Q: Here is a nanobody (VHH) designed against a DUF4259 domain-containing protein.

Target: MGAWGTGIFENDDVLDWKADLLDSDDIELIEETIEEVLEEEYIDSDLASNALGAIEILAALQGSPGKEIMNNRSNTEDLYDWIDKHKGKGKKLISKAKRAVKKIKKDSELKELWEESEEYSICLNTIEDLENRL

Starting design: QVQLVESGGGLVQAGGSLRLSCAASGFTFGINAVWWYRQAPGKEREWVAAIRTNTGNTWYADSVKGRFTISRDNAKNTVYLQMNSLKPEDTAVYYCNVLEDSSGDDADVYWGQGTQVTVSA

Backbone model:
Amino acid sequence: MGAWGTGIFENDDVLDWKADLLDSDDIELIEETIEEVLEEEYIDSDLASNALGAIEILAALQGSPGKEIMNNRSNTEDLYDWIDKHKGKGKKLISKAKRAVKKIKKDSELKELWEESEEYSICLNTIEDLENRL
Amino acid sequence: QVQLVESGGGLVQAGGSLRLSCAASGFTFGINAVWWYRQAPGKEREWVAAIRTNTGNTWYADSVKGRFTISRDNAKNTVYLQMNSLKPEDTAVYYCNVLEDSSGDDADVYWGQGTQVTVSA
Repeated sequence: MGAWGTGIFENDDVLDWKADLLDSDDIELIEETIEEVLEEEYIDSDLASNALGAIEILAALQGSPGKEIMNNRSNTEDLYDWIDKHKGKGKKLISKAKRAVKKIKKDSELKELWEESEEYSICLNTIEDLENRL
Repeated sequence: QVQLVESGGGLVQAGGSLRLSCAASGFTFGINAVWWYRQAPGKEREWVAAIRTNTGNTWYADSVKGRFTISRDNAKNTVYLQMNSLKPEDTAVYYCNVLEDSSGDDADVYWGQGTQVTVSA
């Protein structure tokens, strides 16, 4: 199963990653996913997708949720209690998150896939909206 | 110490308006975000609107966009939720939530006690 939309949570990889997050009682998976992006020379689409989900949740923890968290209840409403429980956590991760988004946007397998599709501008706008909320 | 005093809830007929206030004290410079949530009976708490204190950027749930307006008065550390064109589906307890910047790794988080809004048909 792959992606069915242009949203950050509209793919199977990030939903599987999210299930792992919801089984946890801290934000360690968010931190680890962001750090993996910063460590890798080449960012495959699975890592990029999971990292964008992690960073969207981090932005929500800081009070800046995106439209998918606010309005796409079928993919994200299970996050609401988890976000409420962990709200405010991870403020120190924001600078790493900014660097990770920039890296994914510049040079990743996910960026390459967007460039080959008719949805490139929608995907880029989605990432730039997230970047502006960090 | 942060204190949150919510007001403005009540009973109103469909199509009416209410203005909620969340007055906060004990805030320090650098408050990051103020959220309004609501919780209807038997449902999970849901996000309604938010404002980022340093930029003034606002966000709205689609269900309230165009009808509700969040605003703030920075000098008073007060956030308002103007609710117009109210529907029975807007019936819920409304909560404000404040994030306060801190010296630690995480922001400090405070919740109000909630105010009941009831919209009759």

How does it sit on the target?

A: All structures and binding effects here are predicted by computation, not measured in a laboratory. Numbering runs sequentially along each chain rather than by an antibody scheme.

The binder's CDR3 lies along target residues K87 to K92, pairing backbone with backbone, while its D101 and D105 form salt bridges with target K91 and K92. CDR1 and CDR2 cover the target loop from G63 to P65. In the framework, binder Y37 hydrogen-bonds to target D84 and K87, and binder W47 rests against target P65 and M70.

Q: The first trial is S102T, in CDR3. Does this variant hold on to the target more tightly?

A: Seemingly not; its predicted grip stays similar. Both serine and threonine hydrogen-bond to target K91 through their backbone, so the extra methyl group apparently adds little. A salt bridge appears between binder R45 and target D84, but the starting design remains the running best.

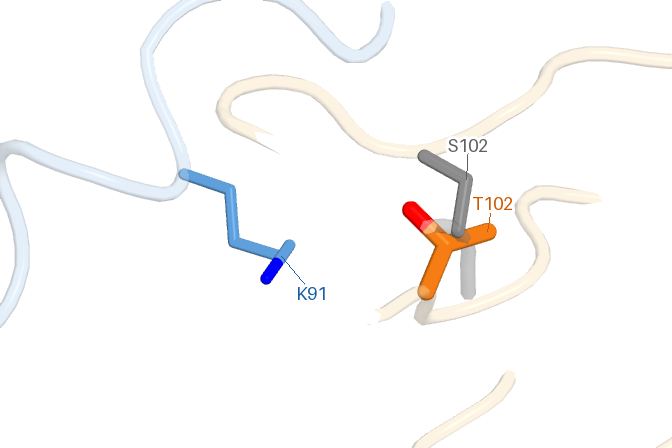
S102T beside target K91, with the old side chain gray, the new one orange and the target's residues blue. Dashes in these pictures mark polar contacts in a single prediction; some don't hold up in repeat predictions, and the text doesn't count them.

Q: Is the N97D variant, also in CDR3, a stronger or weaker binder than the running best?

A: Neither; it is predicted to be about on par, so N97 stays. Asparagine hydrogen-bonds to target K87 and lies against it. Aspartate makes a salt bridge with that lysine but also puts a negative charge near target D84, which loses its hydrogen bond to binder Y37. The gain and the costs may cancel.

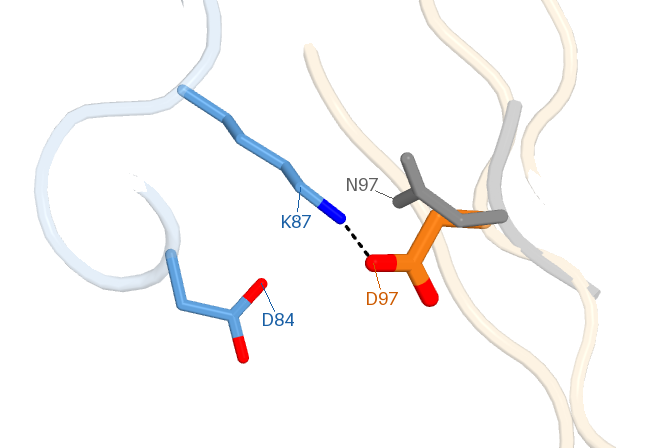
N97D with target D84 and K87.

Q: Would you expect N32L, in CDR1, to help this binder engage the target?

A: Yes, it is predicted to help, and it becomes the running best. The contacts don't explain why: both residues only graze target Q62, and elsewhere some packing against target P65 and N71 is lost. Leucine might favor a useful CDR1 shape, but that is conjecture.

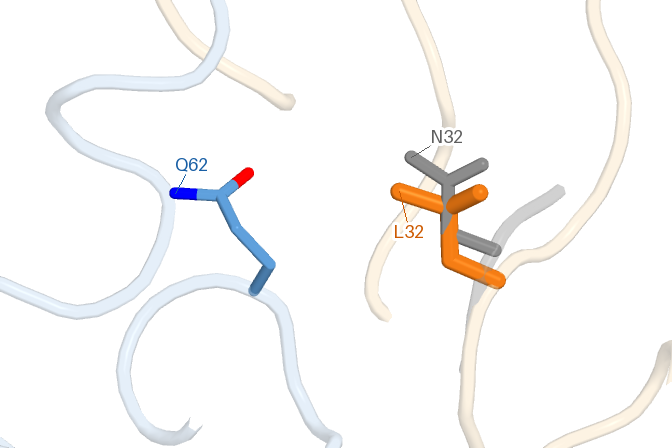
N32L with target Q62.

Q: With leucine in place, assess whether L32D damages binding to the target.

A: It does; predicted binding suffers. Leucine brushes target Q62, whereas aspartate has no lasting contact with the target. So faint a touch hardly accounts for the difference, and a charged side chain may simply suit this part of CDR1 less well.

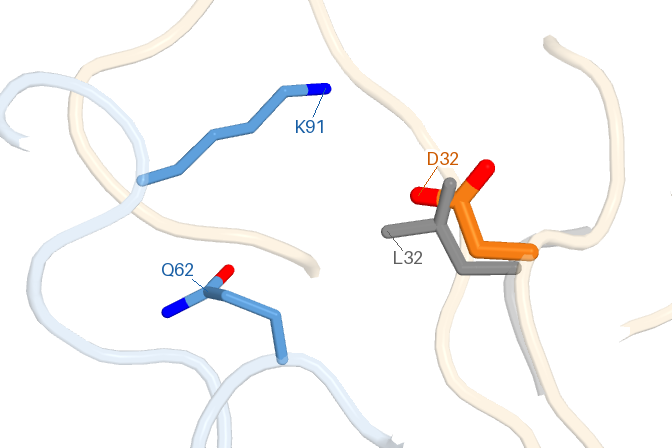
L32D with target Q62 and K91.

Q: S102W, in CDR3: keep or toss, binding-wise?

A: Toss; computed binding worsens. The backbone hydrogen bond to target K91 survives, but the large ring finds no contact of its own. Possibly its bulk is awkward in a loop that accommodates serine or threonine.

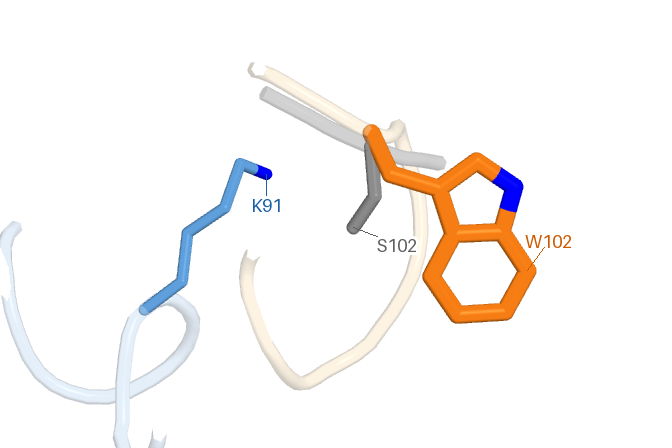
S102W with target K91.

Q: Does the R52K variant, in CDR2, hold on to the target more tightly?

A: Seemingly not; its modelled grip loosens. In the running best, arginine hydrogen-bonds to the backbone of target Q62 and leans on S64. Lysine trades both contacts for a hydrogen bond to S64. Since the charge is unchanged, arginine's reach and flat, hydrogen-bonding tip are probably what count.

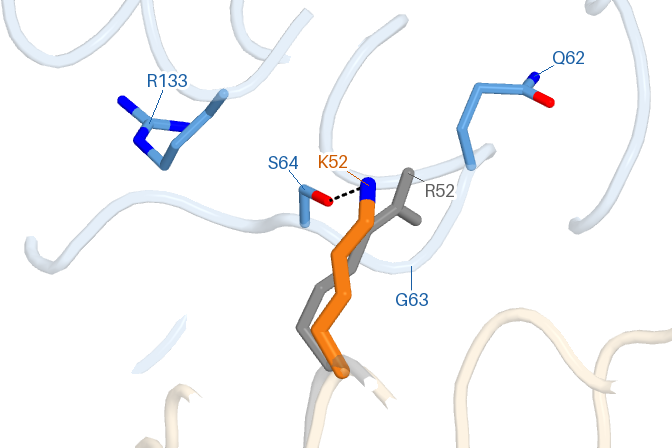
R52K with target Q62, G63, S64 and R133.

Q: Is the A107P variant, in CDR3, stronger or weaker than the running best?

A: Much weaker, by prediction. Alanine touches target G88 and shares a backbone hydrogen bond with it. Proline, which has no amide hydrogen and restricts the backbone, keeps the touch but loses the bond. Binder D105 also loses its backbone bonds to target K91 and K92, suggesting that the disturbance spreads along the paired stretch.

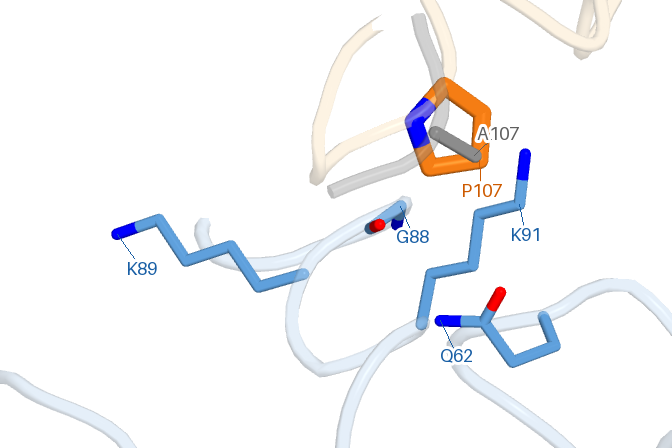
A107P with target Q62, G88, K89 and K91.

Q: Would you expect D106Y, next door, to help engagement?

A: No, it is expected to hinder engagement severely. Aspartate sits against target K89 and hydrogen-bonds to the backbone of G90. Tyrosine contacts G88 and K89 but lacks that bond, and binder D105 loses its backbone bond, packing and salt bridge with target K92. The short carboxylate may be a pin that holds its neighbors in position.

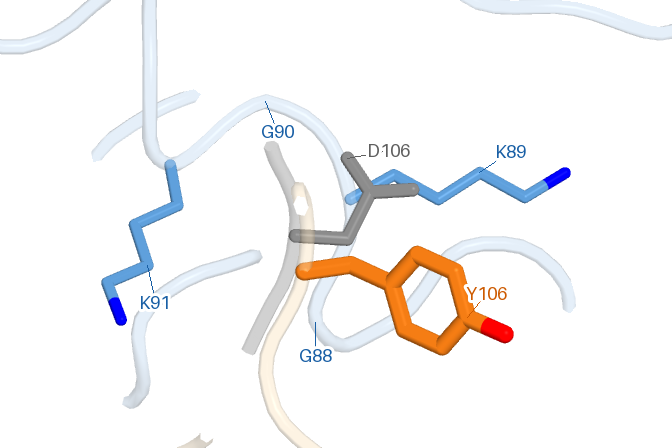
D106Y with target G88, K89, G90 and K91.

Q: Assess whether A107I damages binding.

A: It doesn't; predicted binding is stable, though without a gain alanine stays. Isoleucine preserves the backbone bond to target G88 and adds packing against Q62 and K91. Other contacts drop away, including the salt bridge from binder D105 to target K92. Together with proline, this suggests that backbone pairing matters more here than side-chain size.

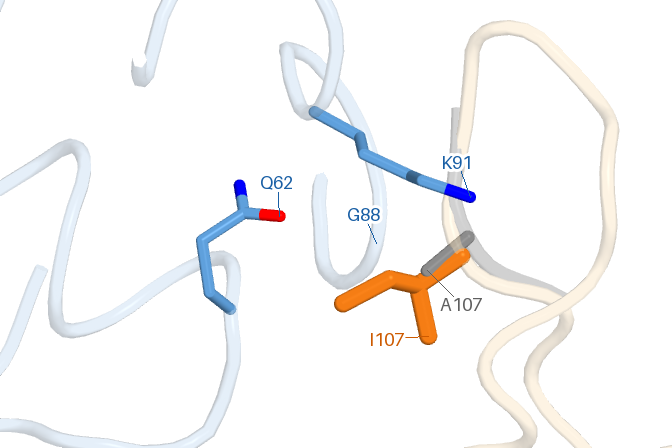
A107I with target Q62, G88 and K91.

Q: L32Q, back in CDR1: keep or toss?

A: Toss; binding worsens in the prediction. Glutamine hydrogen-bonds to both the side chain and the backbone of target Q62, which leucine only skims. Contacts shift elsewhere too: some form, but binder R52 stops resting on target S64, and binder W59 leaves target M70. New hydrogen bonds need not pay off, perhaps because polar groups must give up water to make them.

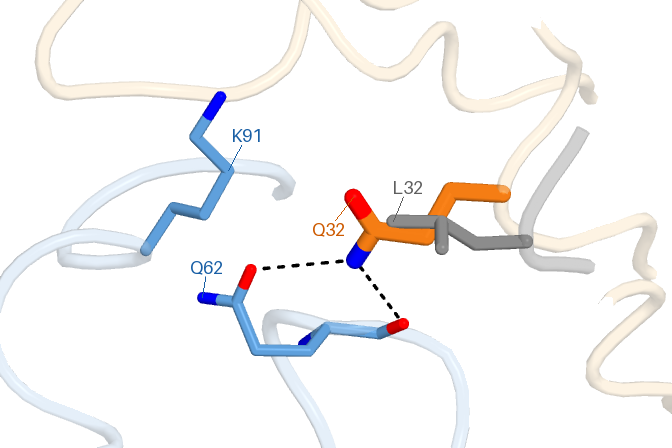
L32Q with target Q62 and K91.

Q: Does the D105Y variant, in CDR3, grip the target more tightly?

A: Seemingly not; its predicted hold loosens. Tyrosine retains the backbone bonds to target K91 and K92 and still lies against K92, but it cannot form aspartate's salt bridge with that lysine. With the other contacts unchanged, the missing charge is the likeliest cause.

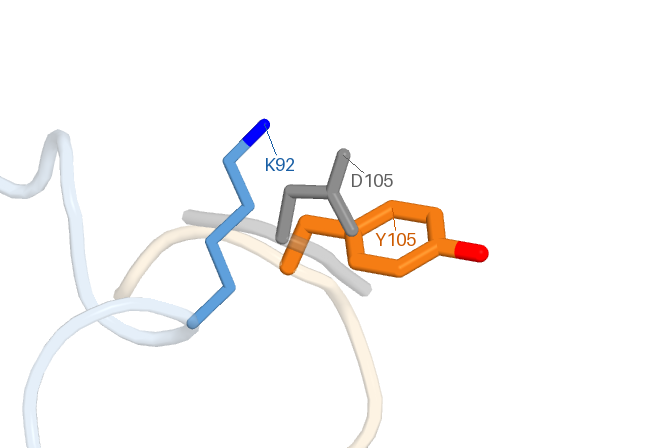
D105Y with target K92.

Q: Is W59F, in CDR2, a stronger or weaker binder than the running best?

A: Neither; it is computed to be about level, so it is not adopted. In the running best, tryptophan contacts target S64 and M70 and hydrogen-bonds to the backbone of P65. Phenylalanine lacks that bond and settles against S64, P65 and R133, while binder D62 gains contacts with target N71. It looks like an even exchange.

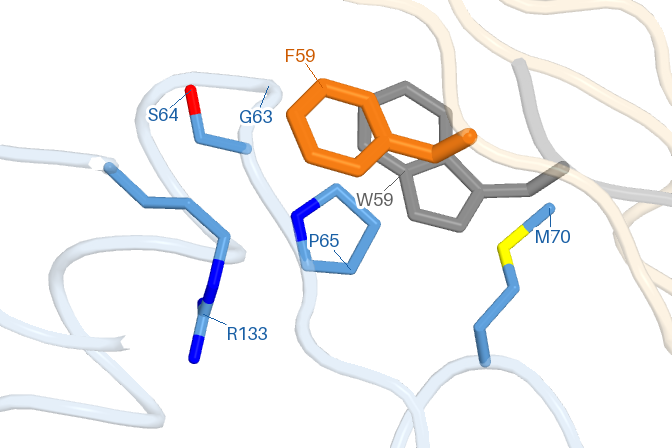
W59F with target G63, S64, P65, M70 and R133.

Q: Would you expect S102I, in CDR3, to help the binder engage?

A: No, the prediction is that it hinders engagement. The backbone bond to target K91 persists, but binder A33 and R52 lose their packing against target G63 and S64, respectively. Since threonine is tolerated while isoleucine and tryptophan are not, the position seems to prefer a small polar side chain.

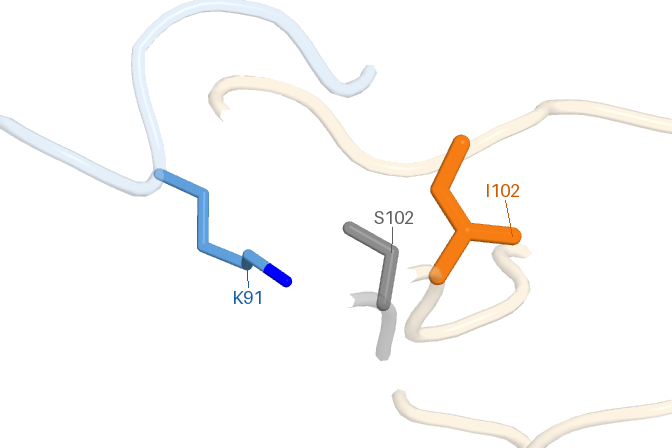
S102I with target K91.

Q: Assess whether G104H, in the same loop, damages binding.

A: It doesn't; modelled binding holds steady, and the running best keeps its glycine. Histidine makes the same backbone hydrogen bond to target K91 and adds no contact, so its ring probably points away from the target.

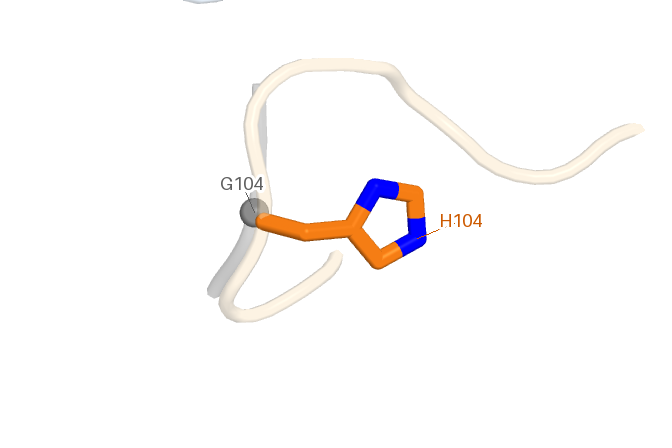
G104H, with no target residue close enough to be drawn.

Q: W59Q, in CDR2: keep or toss, binding-wise?

A: Keep; predicted binding improves, and this replacement joins N32L in the running best. Glutamine gives up tryptophan's contact with target S64 and its bond to the P65 backbone, and lies along P65, G66, K67 and M70. Binder A50 now meets target P65, and the backbones of binder Y60 and D62 hydrogen-bond to target N71. A slimmer, flexible side chain plausibly lets this whole face fit more closely than either aromatic ring does.

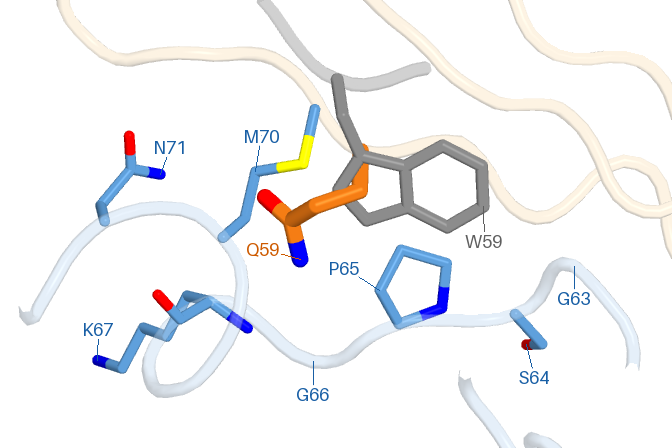
W59Q with target G63, S64, P65, G66, K67, M70 and N71.

Q: On that background, does the G104Y variant hold on more tightly?

A: Seemingly not; its computed grip stays similar, so glycine remains. Tyrosine swaps glycine's backbone bond to target K91 for backbone pairing and packing with K92. Binder S103 takes over from S102 in bonding to K91, and binder D105 loses its salt bridge to K92. The loop appears to rearrange for no net benefit.

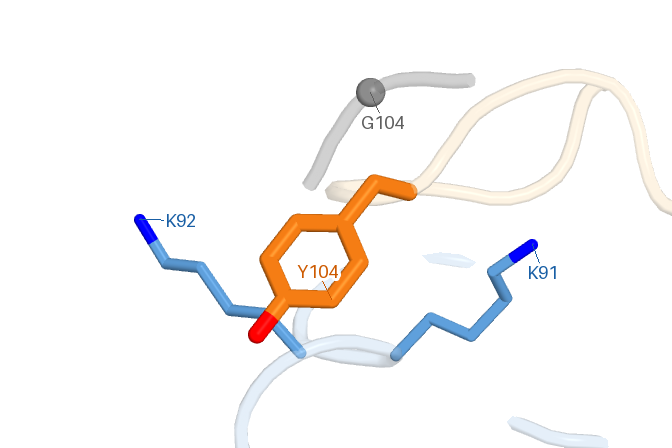
G104Y with target K91 and K92.

Q: Is the D106L variant, in CDR3, stronger or weaker than the running best?

A: Far weaker, the prediction says. Leucine loses aspartate's contact with target K89 and its bond to the G90 backbone, and finds no stable partner. Farther off, binder W47 parts from target D84 and binder Q59 from target P65, and new salt bridges to target D84 and R73 evidently don't compensate. Leucine is branched much like aspartate, so this result and the tyrosine one both point to the carboxylate as the important feature.

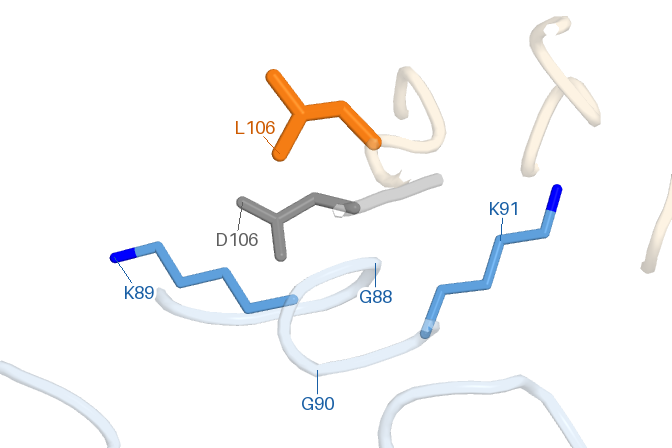
D106L with target G88, K89, G90 and K91.

Q: Which design comes out best overall?

A: The one carrying N32L/W59Q. It is predicted to bind far better than the starting design, and its interface is modelled with confidence.

Final design: QVQLVESGGGLVQAGGSLRLSCAASGFTFGILAVWWYRQAPGKEREWVAAIRTNTGNTQYADSVKGRFTISRDNAKNTVYLQMNSLKPEDTAVYYCNVLEDSSGDDADVYWGQGTQVTVSA

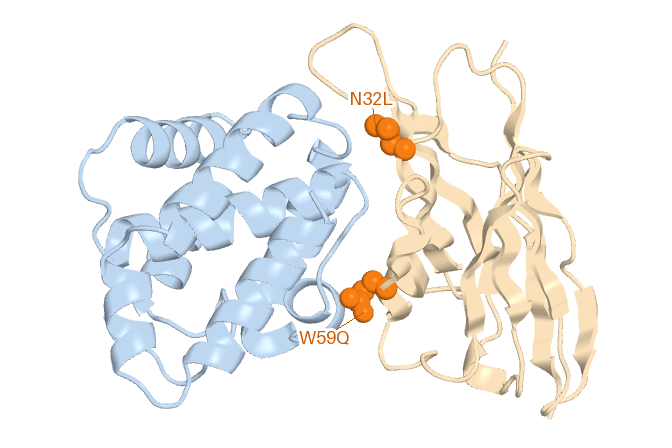
The whole final complex, with the target pale blue, the binder pale orange and the side chains from N32L/W59Q as orange spheres.

Q: What does this target want from a binder?

A: The predictions favor a CDR3 whose backbone pairs with target G88 to K92 and whose acidic side chains complement that lysine-rich stretch. On the binder, that means aspartate at 106 to bond with the target backbone, aspartate at 105 facing target K92, and a residue at 107 that preserves backbone pairing, such as alanine or isoleucine. Position 102 does best small and polar, while 104 accepts larger residues without gain.

Along target Q62 to N71, they favor arginine at binder position 52, glutamine over the aromatics tried at 59, and leucine over the polar residues tried at 32, though contacts don't explain that last preference. Binder W35, Y37 and W47 also carry much of the modelled interface, around target M70, D84 and K87, but no trial tests them.

The largest predicted losses come from proline at 107 and from tyrosine or leucine at 106, so those are the first things to avoid. The predictions also discourage bulky hydrophobic residues at 102, tyrosine at 105 and lysine at 52.